The target was the delta subunit of ATP synthase from Bacteroidota, or possibly one domain of it. Its site was a helical surface where aromatic and aliphatic side chains lay among glutamines and charged residues, mostly arginines.

Target sequence: MKGHRAAVRYAKSFMQIAKEKSLLDELKADVEGILNAIRESEELSNFLNSPLIKIDKKKVILDKIFKSKINDLSLRFIMQIADQKREGLLEVICEEFIRQYNIEHNIAKVHLSTATKLNDAQRKEVLNFIDKNYDFKSVNLVETVDEDLIGGLILRIEDKQIDGSIKRKLQDIKQELIHA

Starting minibinder, 76 residues: MRDPTEDERDEGRAAAIAFVLRNPDLEAEITEAPSPPGELVLYFYARLSADPSDRYLLRYDARTGELVPIEHLRGR

Predicted complex (target, then binder):
């Protein structure tokens, strides 16, 4: 991916600054908000990627969108990226920041797809399975219901290698959930 | 030796931005300074105030990823 190394460095640098200033939680929230705004607005995404809009105009619009919504340091970060003509990387920079944050804080993002919505007991059983088999500090469980799903459940654990013994244990819990 | 790649130049700019952000309350502008050809070293000016002659010269080593201020220019 073109510019990925730069995005990694931008994200690393911003996280280091956030930690130095004791603003890590606030700036992470800003990064998540910026990322969501880009993903939810094709207009914003096209605007960021347009080579036809002059930098001064881009900065005025970015200020109008974000100034009242994010920390001044986050806004300065965006503006510096734009001054270097790298605003097209902003989505990837935000994604990389969150990825680095999750790795550093040992947060597992786990996607769970099931044919029917889990009840609380079933959800607790899945979380207990993850806790027993992995050394995560916390788990962000993202549940999706897919009624077309054959076999009852799919569990995906991002940024983690799954060995053979874990695959076998997943099949066991999958069978338990089907019988519920 | 070789000239830095565009990726390495991007990494250098990102490092220079980090230097600028650590020094708040200033209108900071980063521009690329002349760099010797055939070396994996990039130089940047970082203006930290409204006075364009009040700036840092930054040296980025693309081999190590380190950026350091090497001179604080005042009135020059």
């Amino acid at each position: 991916m073109k510019g990925h190394r730069a995005a990694v460095r931008y994200a690393k640098s911003f996280m280091q600054i956030a930690k130095e200033k004791s603003l890590l939680d606030e700036l992470k929230a800003d990064v998540e908000g910026i990322l969501n705004a880009i993903r939810e607005s094709e207009e914003l995404s096209n605007f960021l990627n347009s080579p036809l809009i002059k930098i001064d105009k881009k900065k005025v619009i970015l200020d109008k969108i974000f100034k009242s919504k994010i920390n001044d340091l986050s806004l300065r970060f965006i503006m510096q990226i734009a001054d270097q003509k790298r605003e097209g990387l902003l989505e990837v920079i935000c994604e990389e920041f969150i990825r680095q944050y999750n790795i550093e804080h040992n947060i597992a993002k786990v996607h769970l797809s099931t044919a029917t919505k889990l009840n609380d007991a079933q959800r607790k059983e899945v979380l207990n399975f993850i806790d027993k088999n992995y050394d995560f500090k916390s788990v962000n469980l993202v549940e999706t219901v897919d009624e077309d799903l054959i076999g009852g459940l799919i569990l995906r654990i991002e940024d983690k290698q799954i060995d053979g013994s874990i695959k076998r244990k997943l099949q066991d819990i999958k069978q338990e959930l089907i019988h519920a | 030796m070789r000239d830095p790649t565009e990726d390495e130049r991007d990494e250098g700019r990102a490092a220079a931005i980090a230097f600028v952000l650590r020094n708040p309350d200033l209108e900071a502008e980063i521009t690329e300074a002349p760099s010797p050809p055939g070396e994996l070293v990039l130089y940047f000016y970082a203006r930290l105030s409204a006075d364009p002659s009040d700036r840092y010269l930054l040296r980025y080593d693309a081999r190590t990823g380190e950026l350091v201020p090497i001179e604080h220019l005042r009135g020059r």

The binder met this surface mainly through its first helix and first strand. All structures and outcomes here were computed rather than measured, so even plausible effects remain predictions. Every swap was made in the binder, and each variant was compared with the parent sequence, the best design up to that point.

The variant p.Asp10Glu + p.Arg13Val + p.Glu27Phe scored above the starting design. On the binder's helix, the longer Glu10 kept the salt bridge to target Arg86 and added a hydrogen bond to target Tyr10. Binder Val13 rested against target Tyr10 and Gln84, replacing a positive charge that had probably repelled target Arg86. In the binder's loop, Phe27 only grazed target Arg76. All three swaps were carried forward.

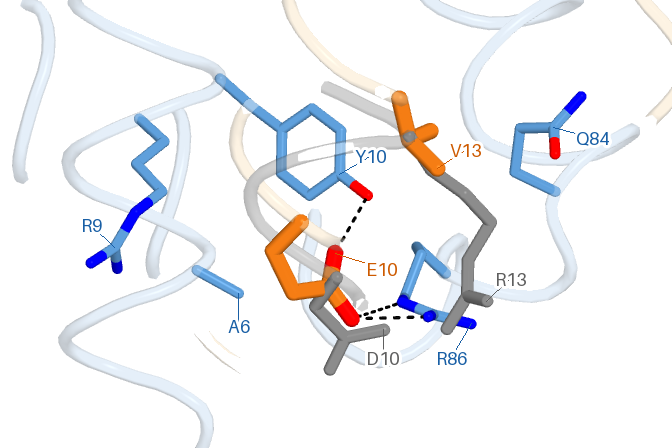
Swaps p.Asp10Glu + p.Arg13Val beside target Ala6, Arg9, Tyr10, Gln84 and Arg86, with old side chains gray, new ones orange and target residues blue. Dashes in these pictures mark polar contacts in a single prediction; a bond that most other predictions lack is treated as absent in the text.

Predicted affinity decreased with p.Val20Leu + p.Ile30Phe + p.Arg59Val. Binder Leu20 and Phe30 gained packing against target Gln80 and Gln84, respectively, but backbone hydrogen bonds to target Lys21 and Arg76 disappeared. Binder position 59, on the third strand, had no lasting target contact before or after.

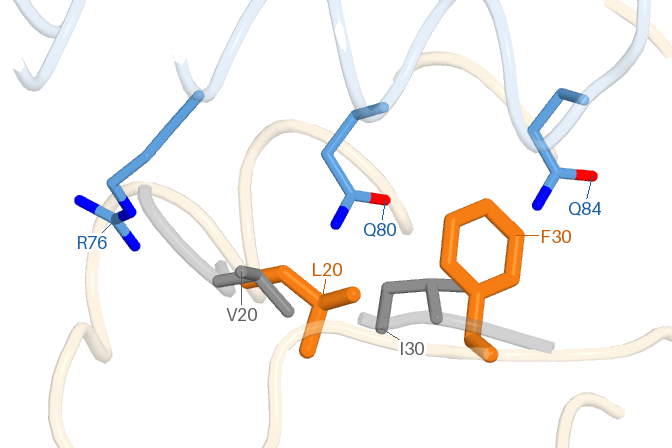
Swaps p.Val20Leu + p.Ile30Phe near target Arg76, Gln80 and Gln84.

The combination p.Asp7Glu + p.Pro24Glu + p.Ile30Asn scored below the parent sequence. Binder Glu7 added a salt bridge to target Arg9, but replacing the loop proline gave up packing against target Leu73 and Arg76. The backbone hydrogen bond from binder position 30 also moved from target Gln84 to Asp83. These changes may have outweighed the extra charge pair.

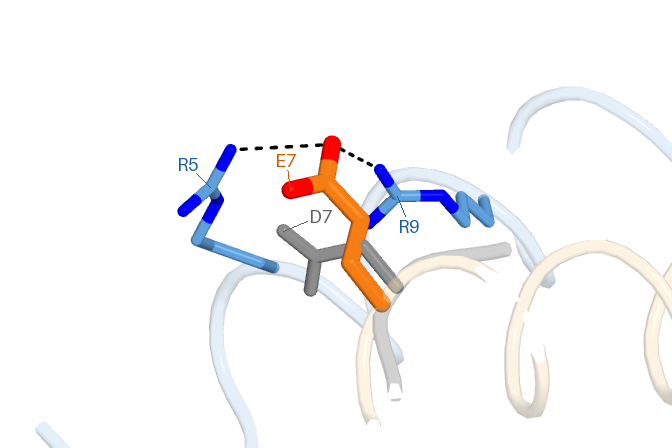
Swap p.Asp7Glu with target Arg5 and Arg9.

For p.Leu21Pro + p.Ala28Ile + p.Glu29Gln, predicted affinity was far lower, and the binder could not be placed reliably. Its Leu21 had nestled among target Ile17, Leu73, Arg76 and Phe77. Proline would probably fill that space poorly and distort the helix, although the two strand swaps may also have contributed.

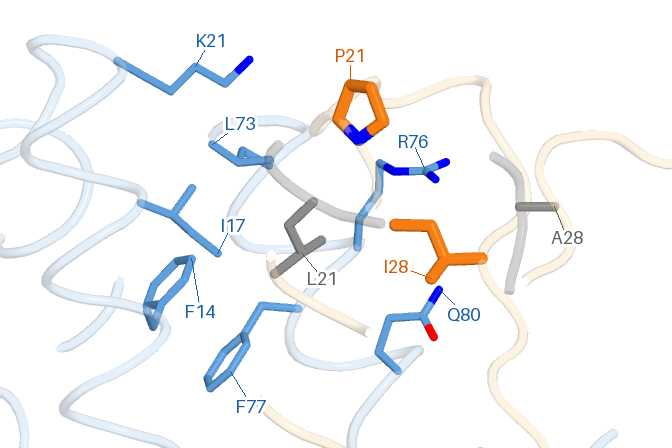
Swaps p.Leu21Pro + p.Ala28Ile, overlaid on the parent's pose, with target Phe14, Ile17, Leu73, Phe77 and Gln80.

The variant p.Ala14Val + p.Ile17Leu + p.Ile30Tyr was predicted to be damaging. Binder Val14 touched target Arg9 and Tyr10 as alanine had, and binder Leu17 reached target Phe77. Binder Tyr30 lay against target Gln80 and Gln84 but lost the backbone hydrogen bond to the latter, possibly loosening the strand.

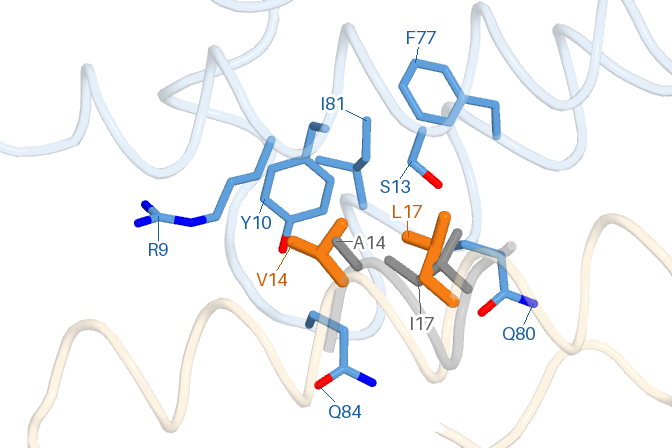
Swaps p.Ala14Val + p.Ile17Leu facing target Arg9, Tyr10, Phe77 and Gln80.

With p.Ala14Val + p.Val20Leu + p.Ile30Phe, predicted affinity increased greatly. Binder Val14 offered more nonpolar surface to target Arg9 and Tyr10, while binder Phe30 leaned on target Gln84 and preserved the backbone hydrogen bond. Binder Leu20 only brushed target Gln80. Each swap had already appeared in a lower-scoring variant, so the combination seemed to matter, and the contacts did not fully explain the size of the gain. This variant became the parent sequence.

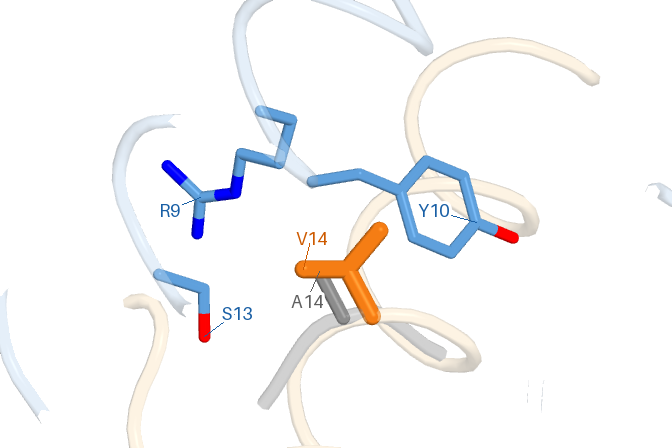
Swap p.Ala14Val beside target Arg9, Tyr10 and Ser13.

The set p.Glu10Asp + p.Val14Ala + p.Phe30Val scored far below the parent sequence. Binder Asp10 still paired with target Arg86 but no longer reached target Tyr10. Binder Val30 kept only the backbone bond to target Gln84, and binder Ala14 met the same neighbours with less bulk. Together, the smaller side chains probably made a looser fit.

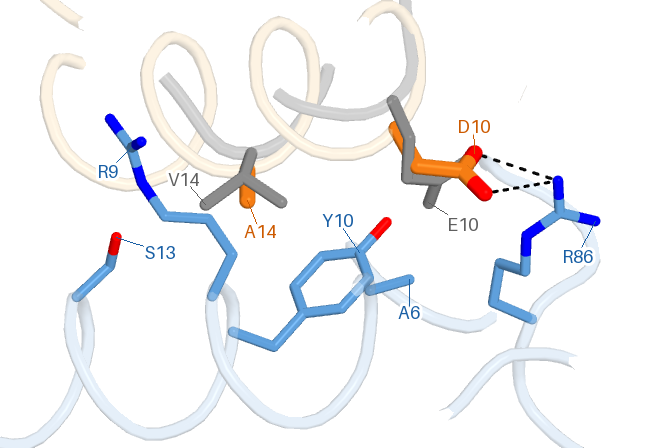
Swaps p.Glu10Asp + p.Val14Ala with target Ala6, Arg9, Tyr10 and Arg86.

Predicted affinity was lower for p.Val13Leu + p.Ala28Arg + p.Phe30Ile. Binder Leu13 still touched target Gln84, and the strand kept its backbone bonds and added another to target Gln80. However, the ring's packing against target Gln84 vanished, as did that of binder Glu10 against target Tyr10. The added positive charge may also have suited this arginine-rich site poorly.

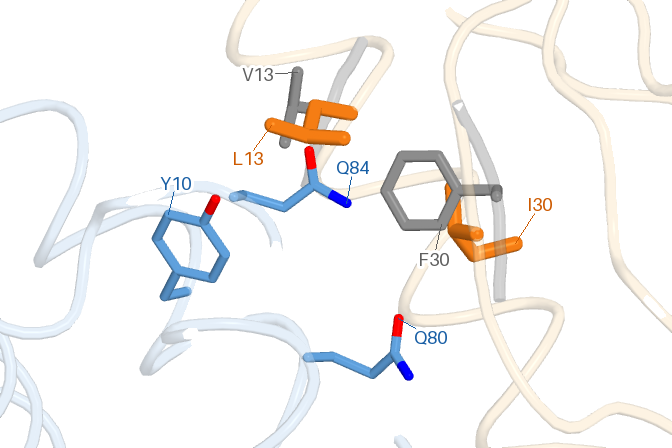
Swaps p.Val13Leu + p.Phe30Ile near target Tyr10, Gln80 and Gln84.

The variant p.Arg22Phe + p.Asp25Asn + p.Ala28Val was predicted to be severely damaging and gave no dependable model of the complex. In the parent sequence, binder Arg22 had paired with target Glu20, and binder Asp25 with target Arg76. Neutral replacements could form neither salt bridge, a plausible cause that could not be separated from the strand swap.

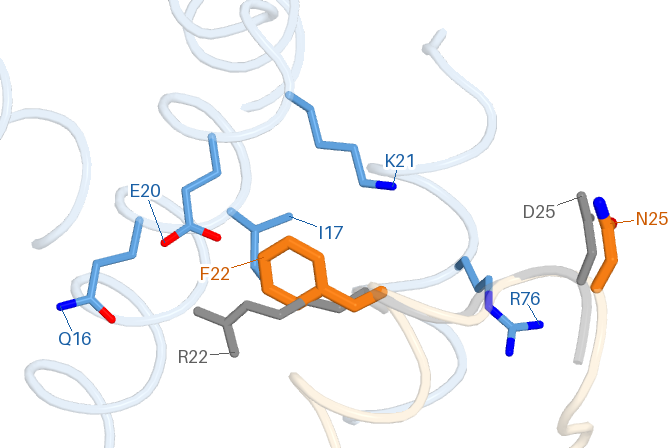
Swaps p.Arg22Phe + p.Asp25Asn with target Ile17, Glu20, Lys21 and Arg76.

After p.Asp7Glu + p.Glu10Lys + p.Pro37Ala, predicted affinity decreased sharply, and the binder's placement became uncertain. The charge reversal was the likeliest cause, since lysine replaced the acidic partner of target Arg86. Binder position 7 stayed acidic, and the loop proline had made no lasting target contact.

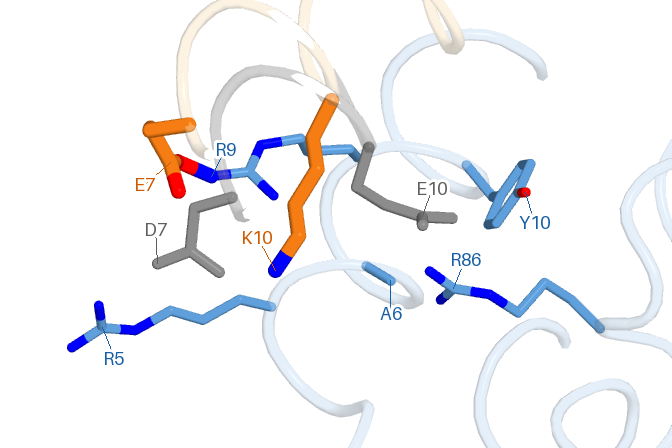
Swaps p.Asp7Glu + p.Glu10Lys beside target Arg5, Arg9, Tyr10 and Arg86.

The combination p.Glu10Asp + p.Arg22Met + p.Phe30Tyr scored far below the parent sequence. Without a trustworthy arrangement of the chains, only the old contacts offered clues. Methionine could not sustain the salt bridge to target Glu20, and aspartate had already fallen short of target Tyr10.

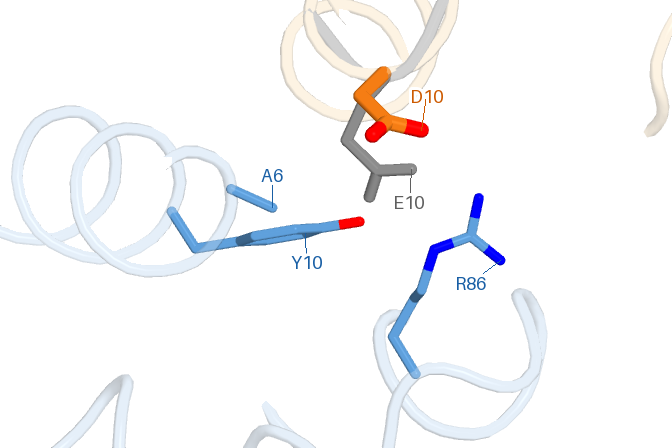
Swap p.Glu10Asp, overlaid on the parent's pose, with target Ala6, Tyr10 and Arg86.

For p.Glu11Tyr + p.Ile17Gln + p.Leu21Lys, predicted affinity was much lower, and no reliable complex emerged. Binder Ile17 had covered target Tyr10, Gln80 and Ile81, while binder Leu21 had filled the patch around target Phe14 and Phe77. Burying polar or charged groups there would probably be costly. Tyrosine also removed a negative charge beside target Arg9.

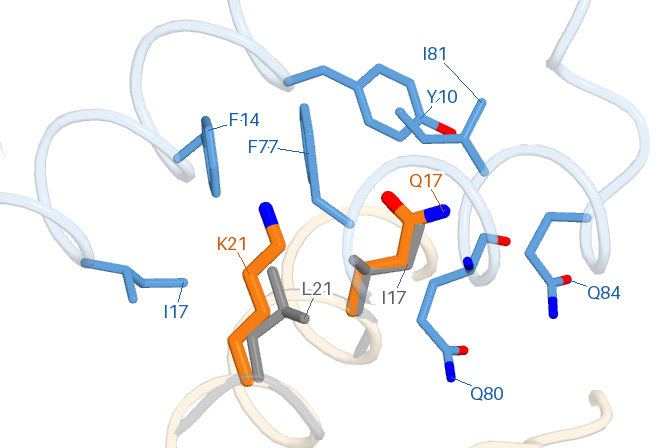
Swaps p.Ile17Gln + p.Leu21Lys, superposed on the parent's pose, among target Tyr10, Phe14, Ile17, Phe77 and Ile81.

The variant p.Asp7Glu + p.Ile17Ser + p.Leu21Lys was predicted to be highly damaging, again with no settled placement. Glutamate preserved the charge facing target Arg5, so the loss more likely came from putting a small polar serine and a charged lysine in the hydrophobic centre.

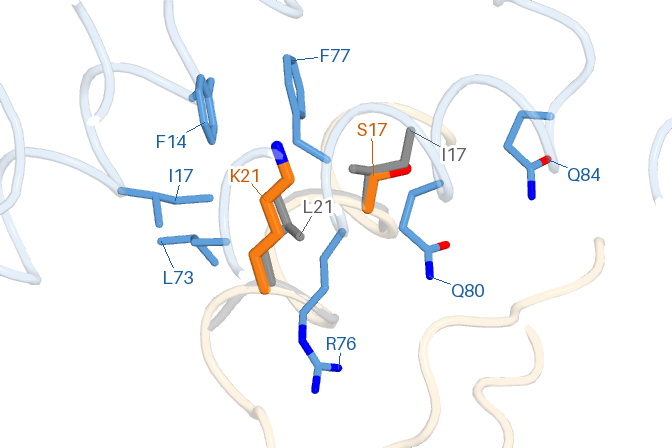
Swaps p.Ile17Ser + p.Leu21Lys, laid over the parent's pose, with target Phe14, Ile17, Leu73, Phe77 and Gln80.

Predicted affinity decreased steeply with p.Ile17Leu + p.Ala18Val + p.Phe30Tyr, and the binder shifted. Its Ala18 had only skimmed the surface, whereas valine pressed against target Ser13 and Gln16, perhaps displacing the helix. Binder Leu17 lost target Ile81 and met target Arg9 and Ser13. New salt bridges formed, but the one to target Arg5 disappeared, along with hydrogen bonds to target Tyr10 and Gln84.

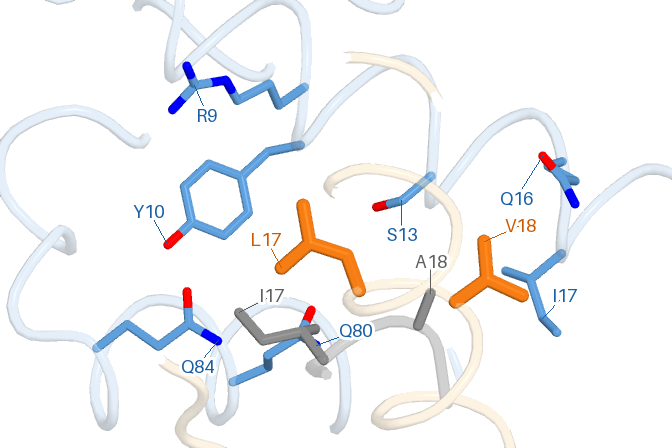
Swaps p.Ile17Leu + p.Ala18Val near target Arg9, Tyr10, Ser13, Gln16 and Gln80.

The set p.Leu21Phe + p.Arg22Ile + p.Phe30Tyr scored far below the parent sequence, leaving the binding geometry unresolved. Although hydrophobic, phenylalanine may have been too bulky for leucine's place beside target Phe14 and Phe77. Isoleucine removed the partner of target Glu20, and the strand's tyrosine may have added to the loss.

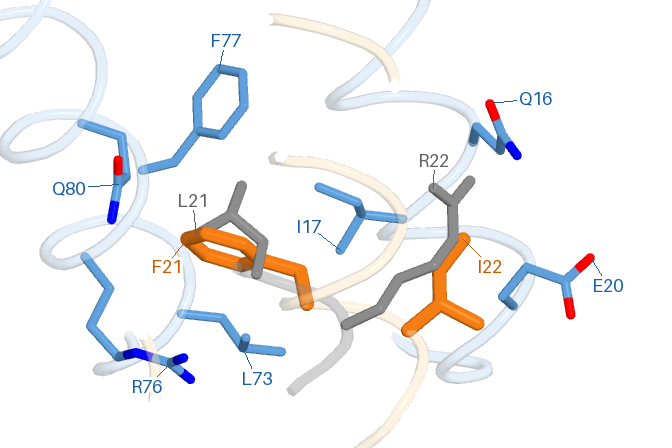
Swaps p.Leu21Phe + p.Arg22Ile with target Ile17, Glu20, Leu73, Arg76 and Phe77.

The best design overall carried p.Asp10Glu + p.Arg13Val + p.Ala14Val + p.Val20Leu + p.Glu27Phe + p.Ile30Phe. It scored far above the start, and its interface was modelled with confidence.

Final sequence: MRDPTEDEREEGVVAAIAFLLRNPDLFAEFTEAPSPPGELVLYFYARLSADPSDRYLLRYDARTGELVPIEHLRGR

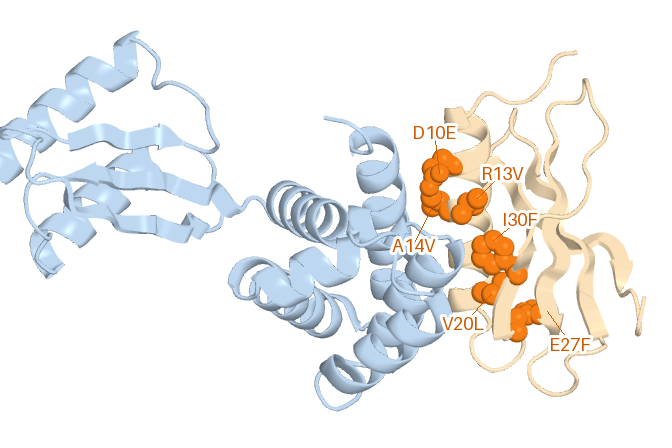
The whole final complex, with the target pale blue, the binder pale orange and side chains that differ from the start as orange spheres.

The predictions favored a binder helix with an aliphatic centre: Ile17 against target Tyr10 and Ile81, and Leu21 among target Phe14, Ile17, Leu73 and Phe77. The best combination supported these with valines at binder positions 13 and 14 and a small alanine at 18. Around that centre it matched charges, pairing binder Asp7, Glu10, Arg22 and Asp25 with target Arg5, Arg86, Glu20 and Arg76, respectively, with binder Glu10 long enough to reach target Tyr10 too. On the strand, binder Ala28 and Phe30 made backbone hydrogen bonds to target Gln80 and Gln84, and the ring added packing.

The predictions disfavored variants with polar residues at binder position 17, proline, lysine or phenylalanine at 21, a neutral residue at 22, tyrosine at 30, or positive charge near target Arg86. Because swaps always came in groups, each of these single-position preferences remained an inference.